User: The target is a bacterial FeS cluster biogenesis domain-containing protein.

Target sequence: MNITFTPSAQERINQLRGEVSGQLHLYYDTEGCGCGNSGIFSIRLVDEATPEDMTIDSNVGPVLVKRWSSHFLDQDMTLDYNAEKKALILKSDGQYFNTNVLVTDQTGCVLTVRS

Starting minibinder: GPFFEDMSAEMRYFYELFKRVMNLIAALFGLPPWSDEVIYHQAYYWYREDPERAFERARRIIAKLLRELQ

Predicted starting complex, target first:
Amino acid sequence: MNITFTPSAQERINQLRGEVSGQLHLYYDTEGCGCGNSGIFSIRLVDEATPEDMTIDSNVGPVLVKRWSSHFLDQDMTLDYNAEKKALILKSDGQYFNTNVLVTDQTGCVLTVRS
Amino acid sequence: GPFFEDMSAEMRYFYELFKRVMNLIAALFGLPPWSDEVIYHQAYYWYREDPERAFERARRIIAKLLRELQ
Repeated sequence: MNITFTPSAQERINQLRGEVSGQLHLYYDTEGCGCGNSGIFSIRLVDEATPEDMTIDSNVGPVLVKRWSSHFLDQDMTLDYNAEKKALILKSDGQYFNTNVLVTDQTGCVLTVRS
Repeated sequence: GPFFEDMSAEMRYFYELFKRVMNLIAALFGLPPWSDEVIYHQAYYWYREDPERAFERARRIIAKLLRELQ
């Protein structure tokens, strides 16, 4: 299982996270942290893997995912960035998993770029 | 439940299919049961994004999960 991060997606994630530390976790949200995020994957910055996690290979290092939620994903995926819509996109060949991937802290609160 | 009353027949059918996905996952991984509200919101998002793909994806996942339970 693999995710390729495009250069623009990498830049956008770095911009959003700023100095927030943590490992990237491709998180399938079942509970919703505050805002219309039901049933989709987001990127969550987490301090440590848990025993329920597995890793996905990527060009930016290992990405965590819950083993059970990996069944919703494909073998080869791309994280891309639509600069016009300012939206991160998680996709595979022939499928979009989320066309507006949010980046959050460990509690699921959305990170935004400060002006 | 009462929040299902306004669903189309196709959406109700997809909801039941997706509920089966979530129940198989819970069984396979020893997870607590999902609430009907959580299942509904997940199913709604999959269905609205692409109904035909949602059915195809859910059926494929069920087939895979059933094989893993053997």

Advisor: All structures and binding outcomes here are computed predictions, with no experiments behind them.

User: True or false: the binder's Q42N variant holds the target less tightly than the starting design does.

Advisor: False; it is predicted to bind more tightly. On binder helix 2, Q42 hydrogen-bonds to target Y28 and the backbone of D29 and G39, and rests against Y28, T30 and G39. N42 keeps the bonds to Y28 and G39, trades D29 for the T30 backbone, and packs only against G39. Binder K64 also gains contact with target H71. The shorter amide may fit these backbone groups more comfortably. This variant becomes the current lead.

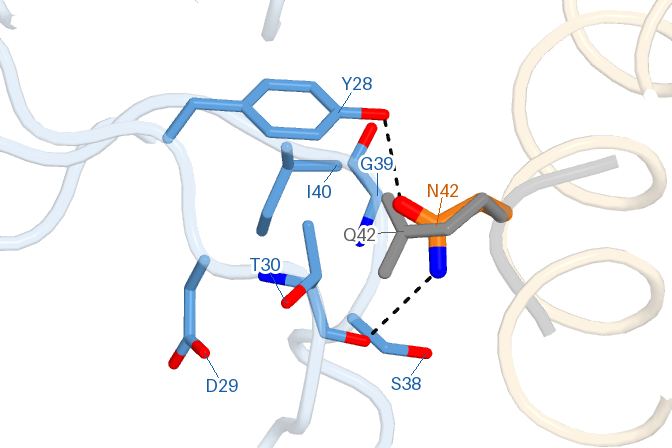
Q42N near target Y28, D29, T30 and G39, with the old side chain gray, the new one orange and target residues blue. Here and below, any dashes link polar atoms that lie close in one sampled model; a bond that most other predictions lack is treated as absent in the text.

User: Assuming the W46V variant were built, would it beat the current lead at binding?

Advisor: Probably not; it is predicted to fall far short. W46, on binder helix 2, hydrogen-bonds to target Y28 and lies against F72. With valine, no reliable bound arrangement emerges. Valine has neither the indole NH nor the broad ring, and either loss could matter.

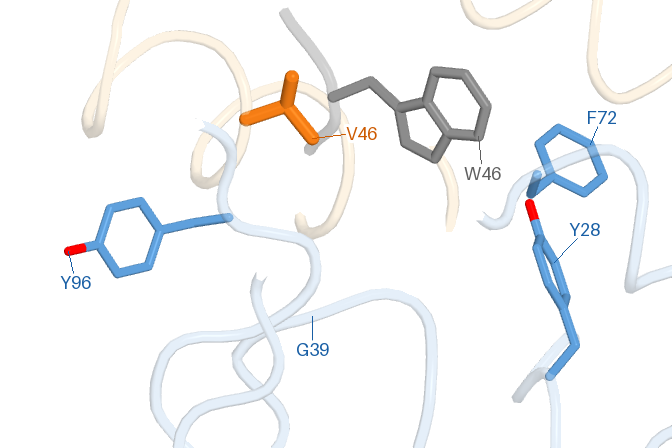
W46V beside target Y28, G39, F72 and Y96.

User: Can I order F29L without worrying about losing binding?

Advisor: No, predicted binding drops sharply. F29, on binder helix 1, covers the target's helical residues R67, W68 and H71. The leucine variant cannot be placed on the target with confidence. Leucine is still hydrophobic, which suggests that this patch needs the reach or flat face of a ring.

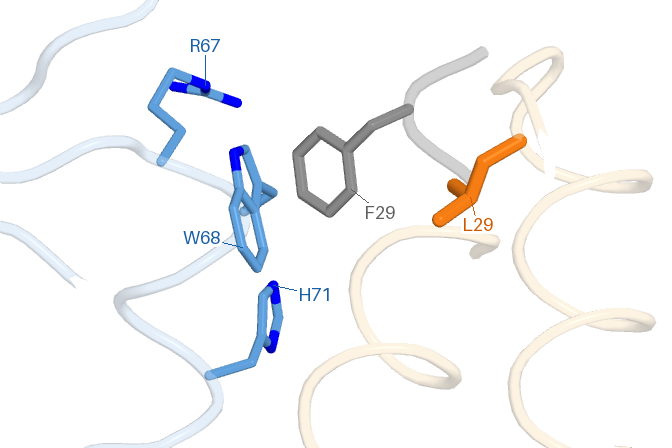
F29L laid onto the earlier design's pose, near target R67, W68 and H71.

User: How does F29I change affinity for the target?

Advisor: It lowers predicted affinity a great deal. Isoleucine still touches target W68 but gives up R67 and H71. Binder N42 also loses its bond to the target's T30 backbone, and binder K64 leaves target H71. A short, branched side chain apparently cannot span what phenylalanine covers, so F29 stays.

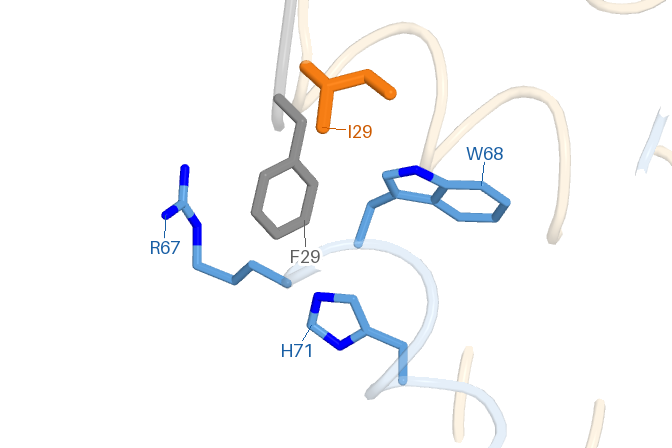
F29I with target R67, W68 and H71.

User: In your opinion, does L65Y push affinity up or down?

Advisor: Down, and far down, in the prediction. L65, on binder helix 3, sits against target H71. The tyrosine variant has no dependable modelled complex. Its larger, rigid ring may crowd this spot, though there are no new contacts to confirm that.

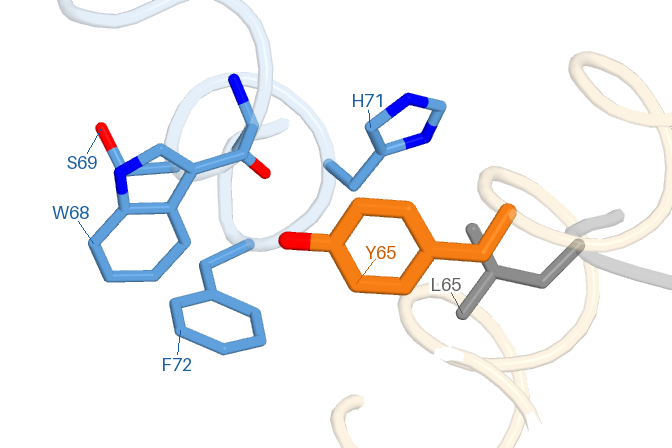
L65Y overlaid on the earlier design's pose, with target W68, S69, H71 and F72.

User: Is binding diminished in the R57T variant?

Advisor: Yes, predicted binding is diminished. From binder helix 3, R57 hydrogen-bonds to target Q95 and the F72 backbone while lying along Q95 and F97. Threonine makes no lasting contact, and binder V21 also loses touch with target F72. Arginine offers a long stem for packing and a tip that donates hydrogen bonds, whereas threonine is probably too short to cross the gap.

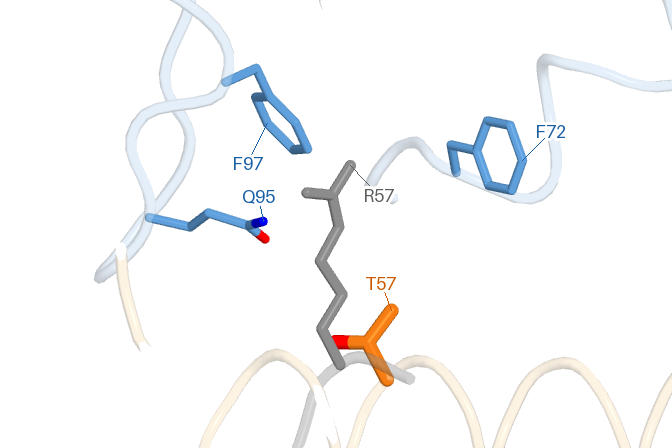
R57T near target F72, Q95 and F97.

User: True or false: the E68A variant binds less tightly than the current lead.

Advisor: True, it is predicted to bind much less tightly. Binder E68, on helix 3, only grazes target H71, yet alanine leaves the binder's placement uncertain. The contacts do not explain so large a loss. The current lead still carries Q42N alone.

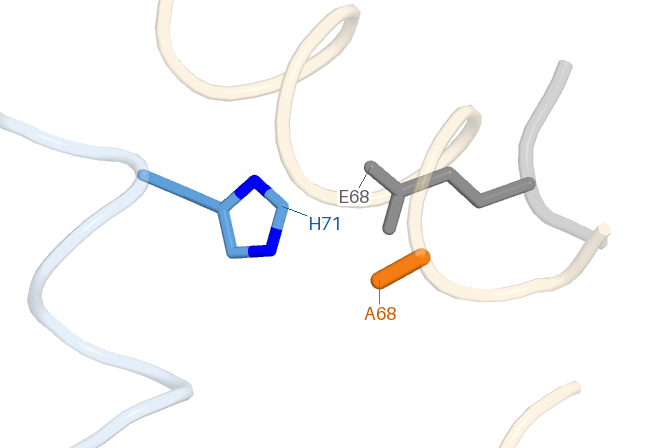
Binder swap E68A laid onto the earlier design's pose, beside target H71.

User: If the Y45T variant were built, would it outdo the current lead?

Advisor: Most likely, yes; predicted binding improves. Y45, on binder helix 2, leans on target I40. Threonine instead hydrogen-bonds to the backbone of target S38, while the contact between binder K64 and target H71 disappears. A hydroxyl held close to the helix seems to suit this target loop better than a large ring. The current lead now carries Q42N and Y45T.

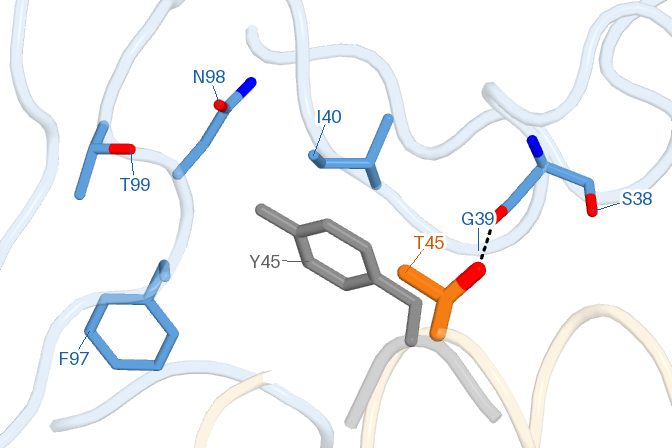
Y45T with target residues including S38, G39 and I40.

User: Can I order R53Q without risking binding?

Advisor: Yes, binding is expected to hold about steady. R53, on binder helix 3, hydrogen-bonds to the target's G94 backbone and touches Q95. Glutamine rests against target Q95 and Y96 and bonds to the Y96 backbone, so the new contacts may offset the lost one. With no clear gain, the current lead keeps R53.

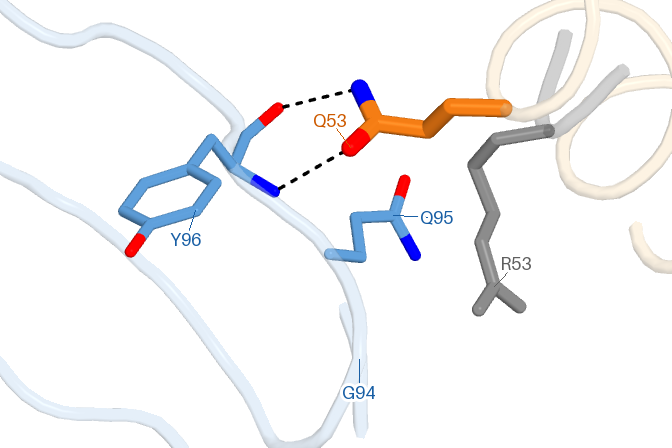
R53Q beside target G94, Q95 and Y96.

User: What does R53V do to affinity?

Advisor: It leaves predicted affinity roughly unchanged. Valine loses the bond to target G94 and only brushes Q95. Since arginine, glutamine and valine fare alike, the simpler inference is that this position's contacts add little, and glutamine had little to make up for. The swap is not carried forward.

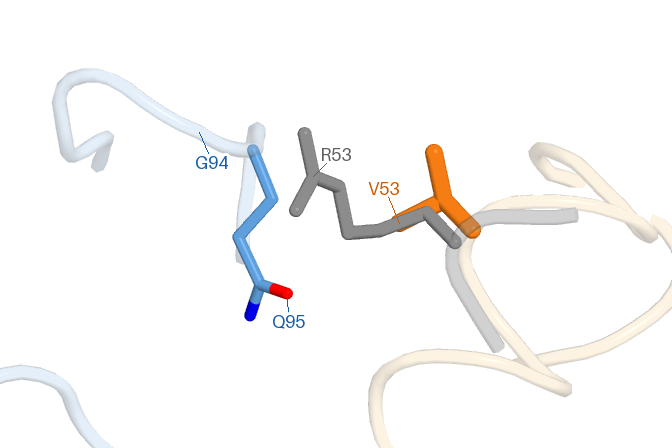
R53V next to target G94 and Q95.

User: Which way do you think N42V pushes affinity?

Advisor: Down, according to the prediction. Binder N42 hydrogen-bonds to target Y28 and the backbone of T30 and G39. Valine nestles against target Y28, T30, S38 and G39, but its side chain cannot form those bonds. Binder W34 also loses contact with target T30. Touching more residues seems a poor substitute for satisfying polar groups, so N42 stays.

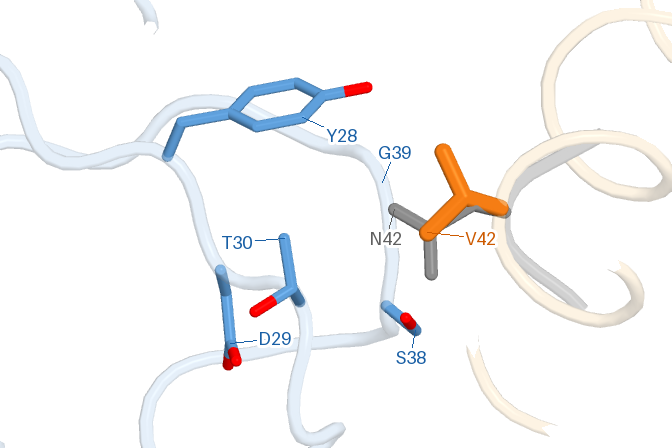
N42V among target Y28, D29, T30, S38 and G39.

User: Is binding diminished when F29I is made with Y45T in place?

Advisor: Yes, modelled binding is greatly diminished. Isoleucine again keeps target W68 and loses R67 and H71, and binder V21 parts from target F72. Binder N42 gains packing against target Y28, as does binder T45 against target G39, but these gains apparently cannot replace the ring. The preference for phenylalanine holds in both backgrounds.

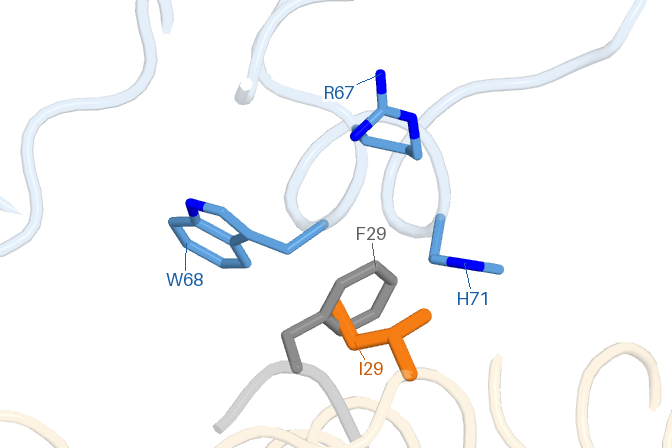
F29I alongside target R67, W68 and H71.

User: True or false: the I61Y variant binds less tightly than the current lead.

Advisor: True, predicted binding is far weaker. I61, on binder helix 3, meets target F72, which binder V21, M22, I25 and W46 also contact. Tyrosine yields no trustworthy bound structure. Plausibly, this hydrophobic cluster has no room for a bigger ring with a polar tip.

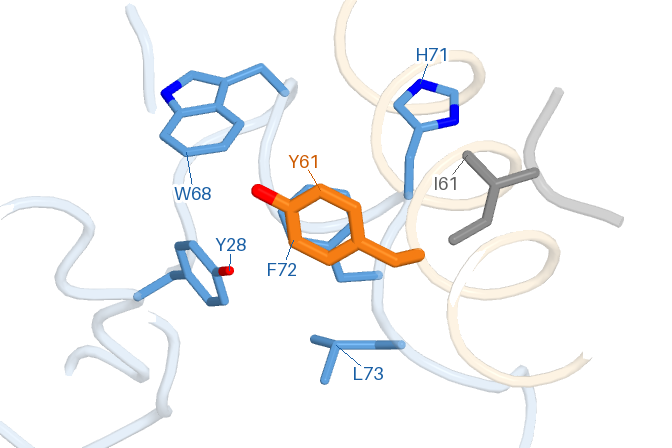
I61Y superimposed on the earlier design's pose, with target Y28, W68, H71, F72 and L73.

User: Supposing the T45L variant were made, would it bind better than the current lead?

Advisor: Probably not; it is expected to fall far behind. Leucine replaces the hydrogen bond to the target's S38 backbone with packing against G39. Binder W34 gains a hydrogen bond to target T30, while binder M22 loses contact with target F72. As threonine outperforms both leucine and tyrosine, the site seems to favor a small polar side chain, though size and bonding cannot be separated here.

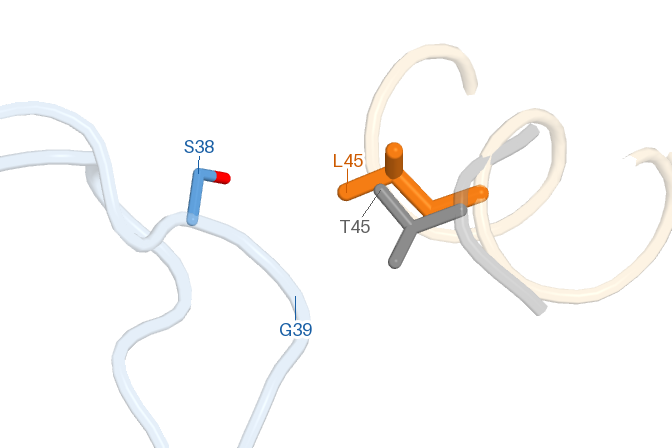
T45L by target S38 and G39.

User: Could I order R60W and expect to keep binding?

Advisor: No, computed binding falls steeply. R60, on binder helix 3, forms a salt bridge with D74 in a target loop. With tryptophan, the binder finds no convincing position on the target. Losing the charge pair is a likely cause, although the ring's bulk could also contribute.

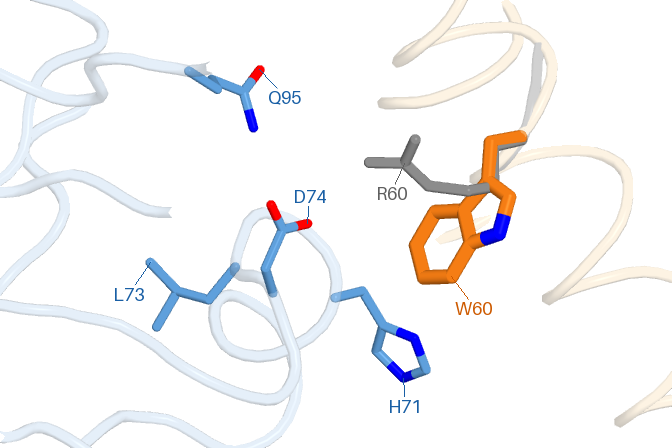
R60W laid onto the earlier design's pose, near target H71, L73, D74 and Q95.

User: How does R48L affect affinity?

Advisor: Predicted affinity stays about the same. R48, on binder helix 2, hydrogen-bonds to the backbone of target G36, while leucine has no persistent contact. A bond between a flexible side chain and a loop may be worth little when water can take its place. The current lead keeps R48.

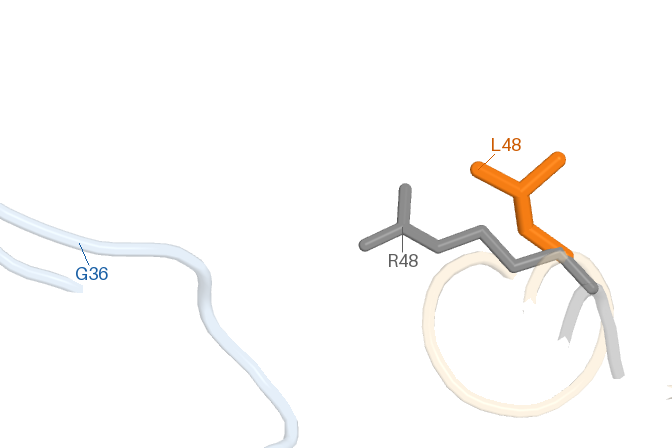
R48L with target G36.

User: Which design is best overall?

Advisor: The one carrying Q42N and Y45T, which is predicted to bind far better than the start and has a confidently modelled interface.

Final sequence: GPFFEDMSAEMRYFYELFKRVMNLIAALFGLPPWSDEVIYHNAYTWYREDPERAFERARRIIAKLLRELQ

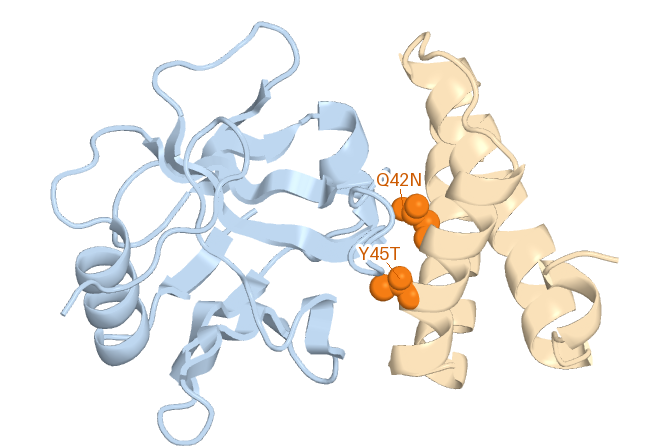
The whole final complex, with the target pale blue, the binder pale orange and the side chains changed by Q42N and Y45T as orange spheres.

User: What does this target want from a binder?

Advisor: The predictions favor a closely fitted hydrophobic surface over target W68, H71 and F72. That means an aromatic ring at binder F29, tryptophan at binder position 46, where it also bonds to target Y28, and aliphatic side chains at binder I61 and L65. Binder V21, M22, I25, L31 and W34 complete this surface, though no swap tests them.

Toward target Y28 and the backbone of T30, S38 and G39, they favor short hydrogen-bonding side chains, namely binder N42 and T45. They also favor binder R57 reaching target F72, Q95 and F97, and binder R60 pairing with target D74. Binder E68 is best retained, for reasons that remain unclear, while positions 48 and 53 tolerate the swaps tried.

On the binder, the predictions argue against smaller aliphatic residues at 29 or 46, purely hydrophobic ones at 42 or 45, a short side chain at 57, and bulky aromatics at 60, 61 or 65.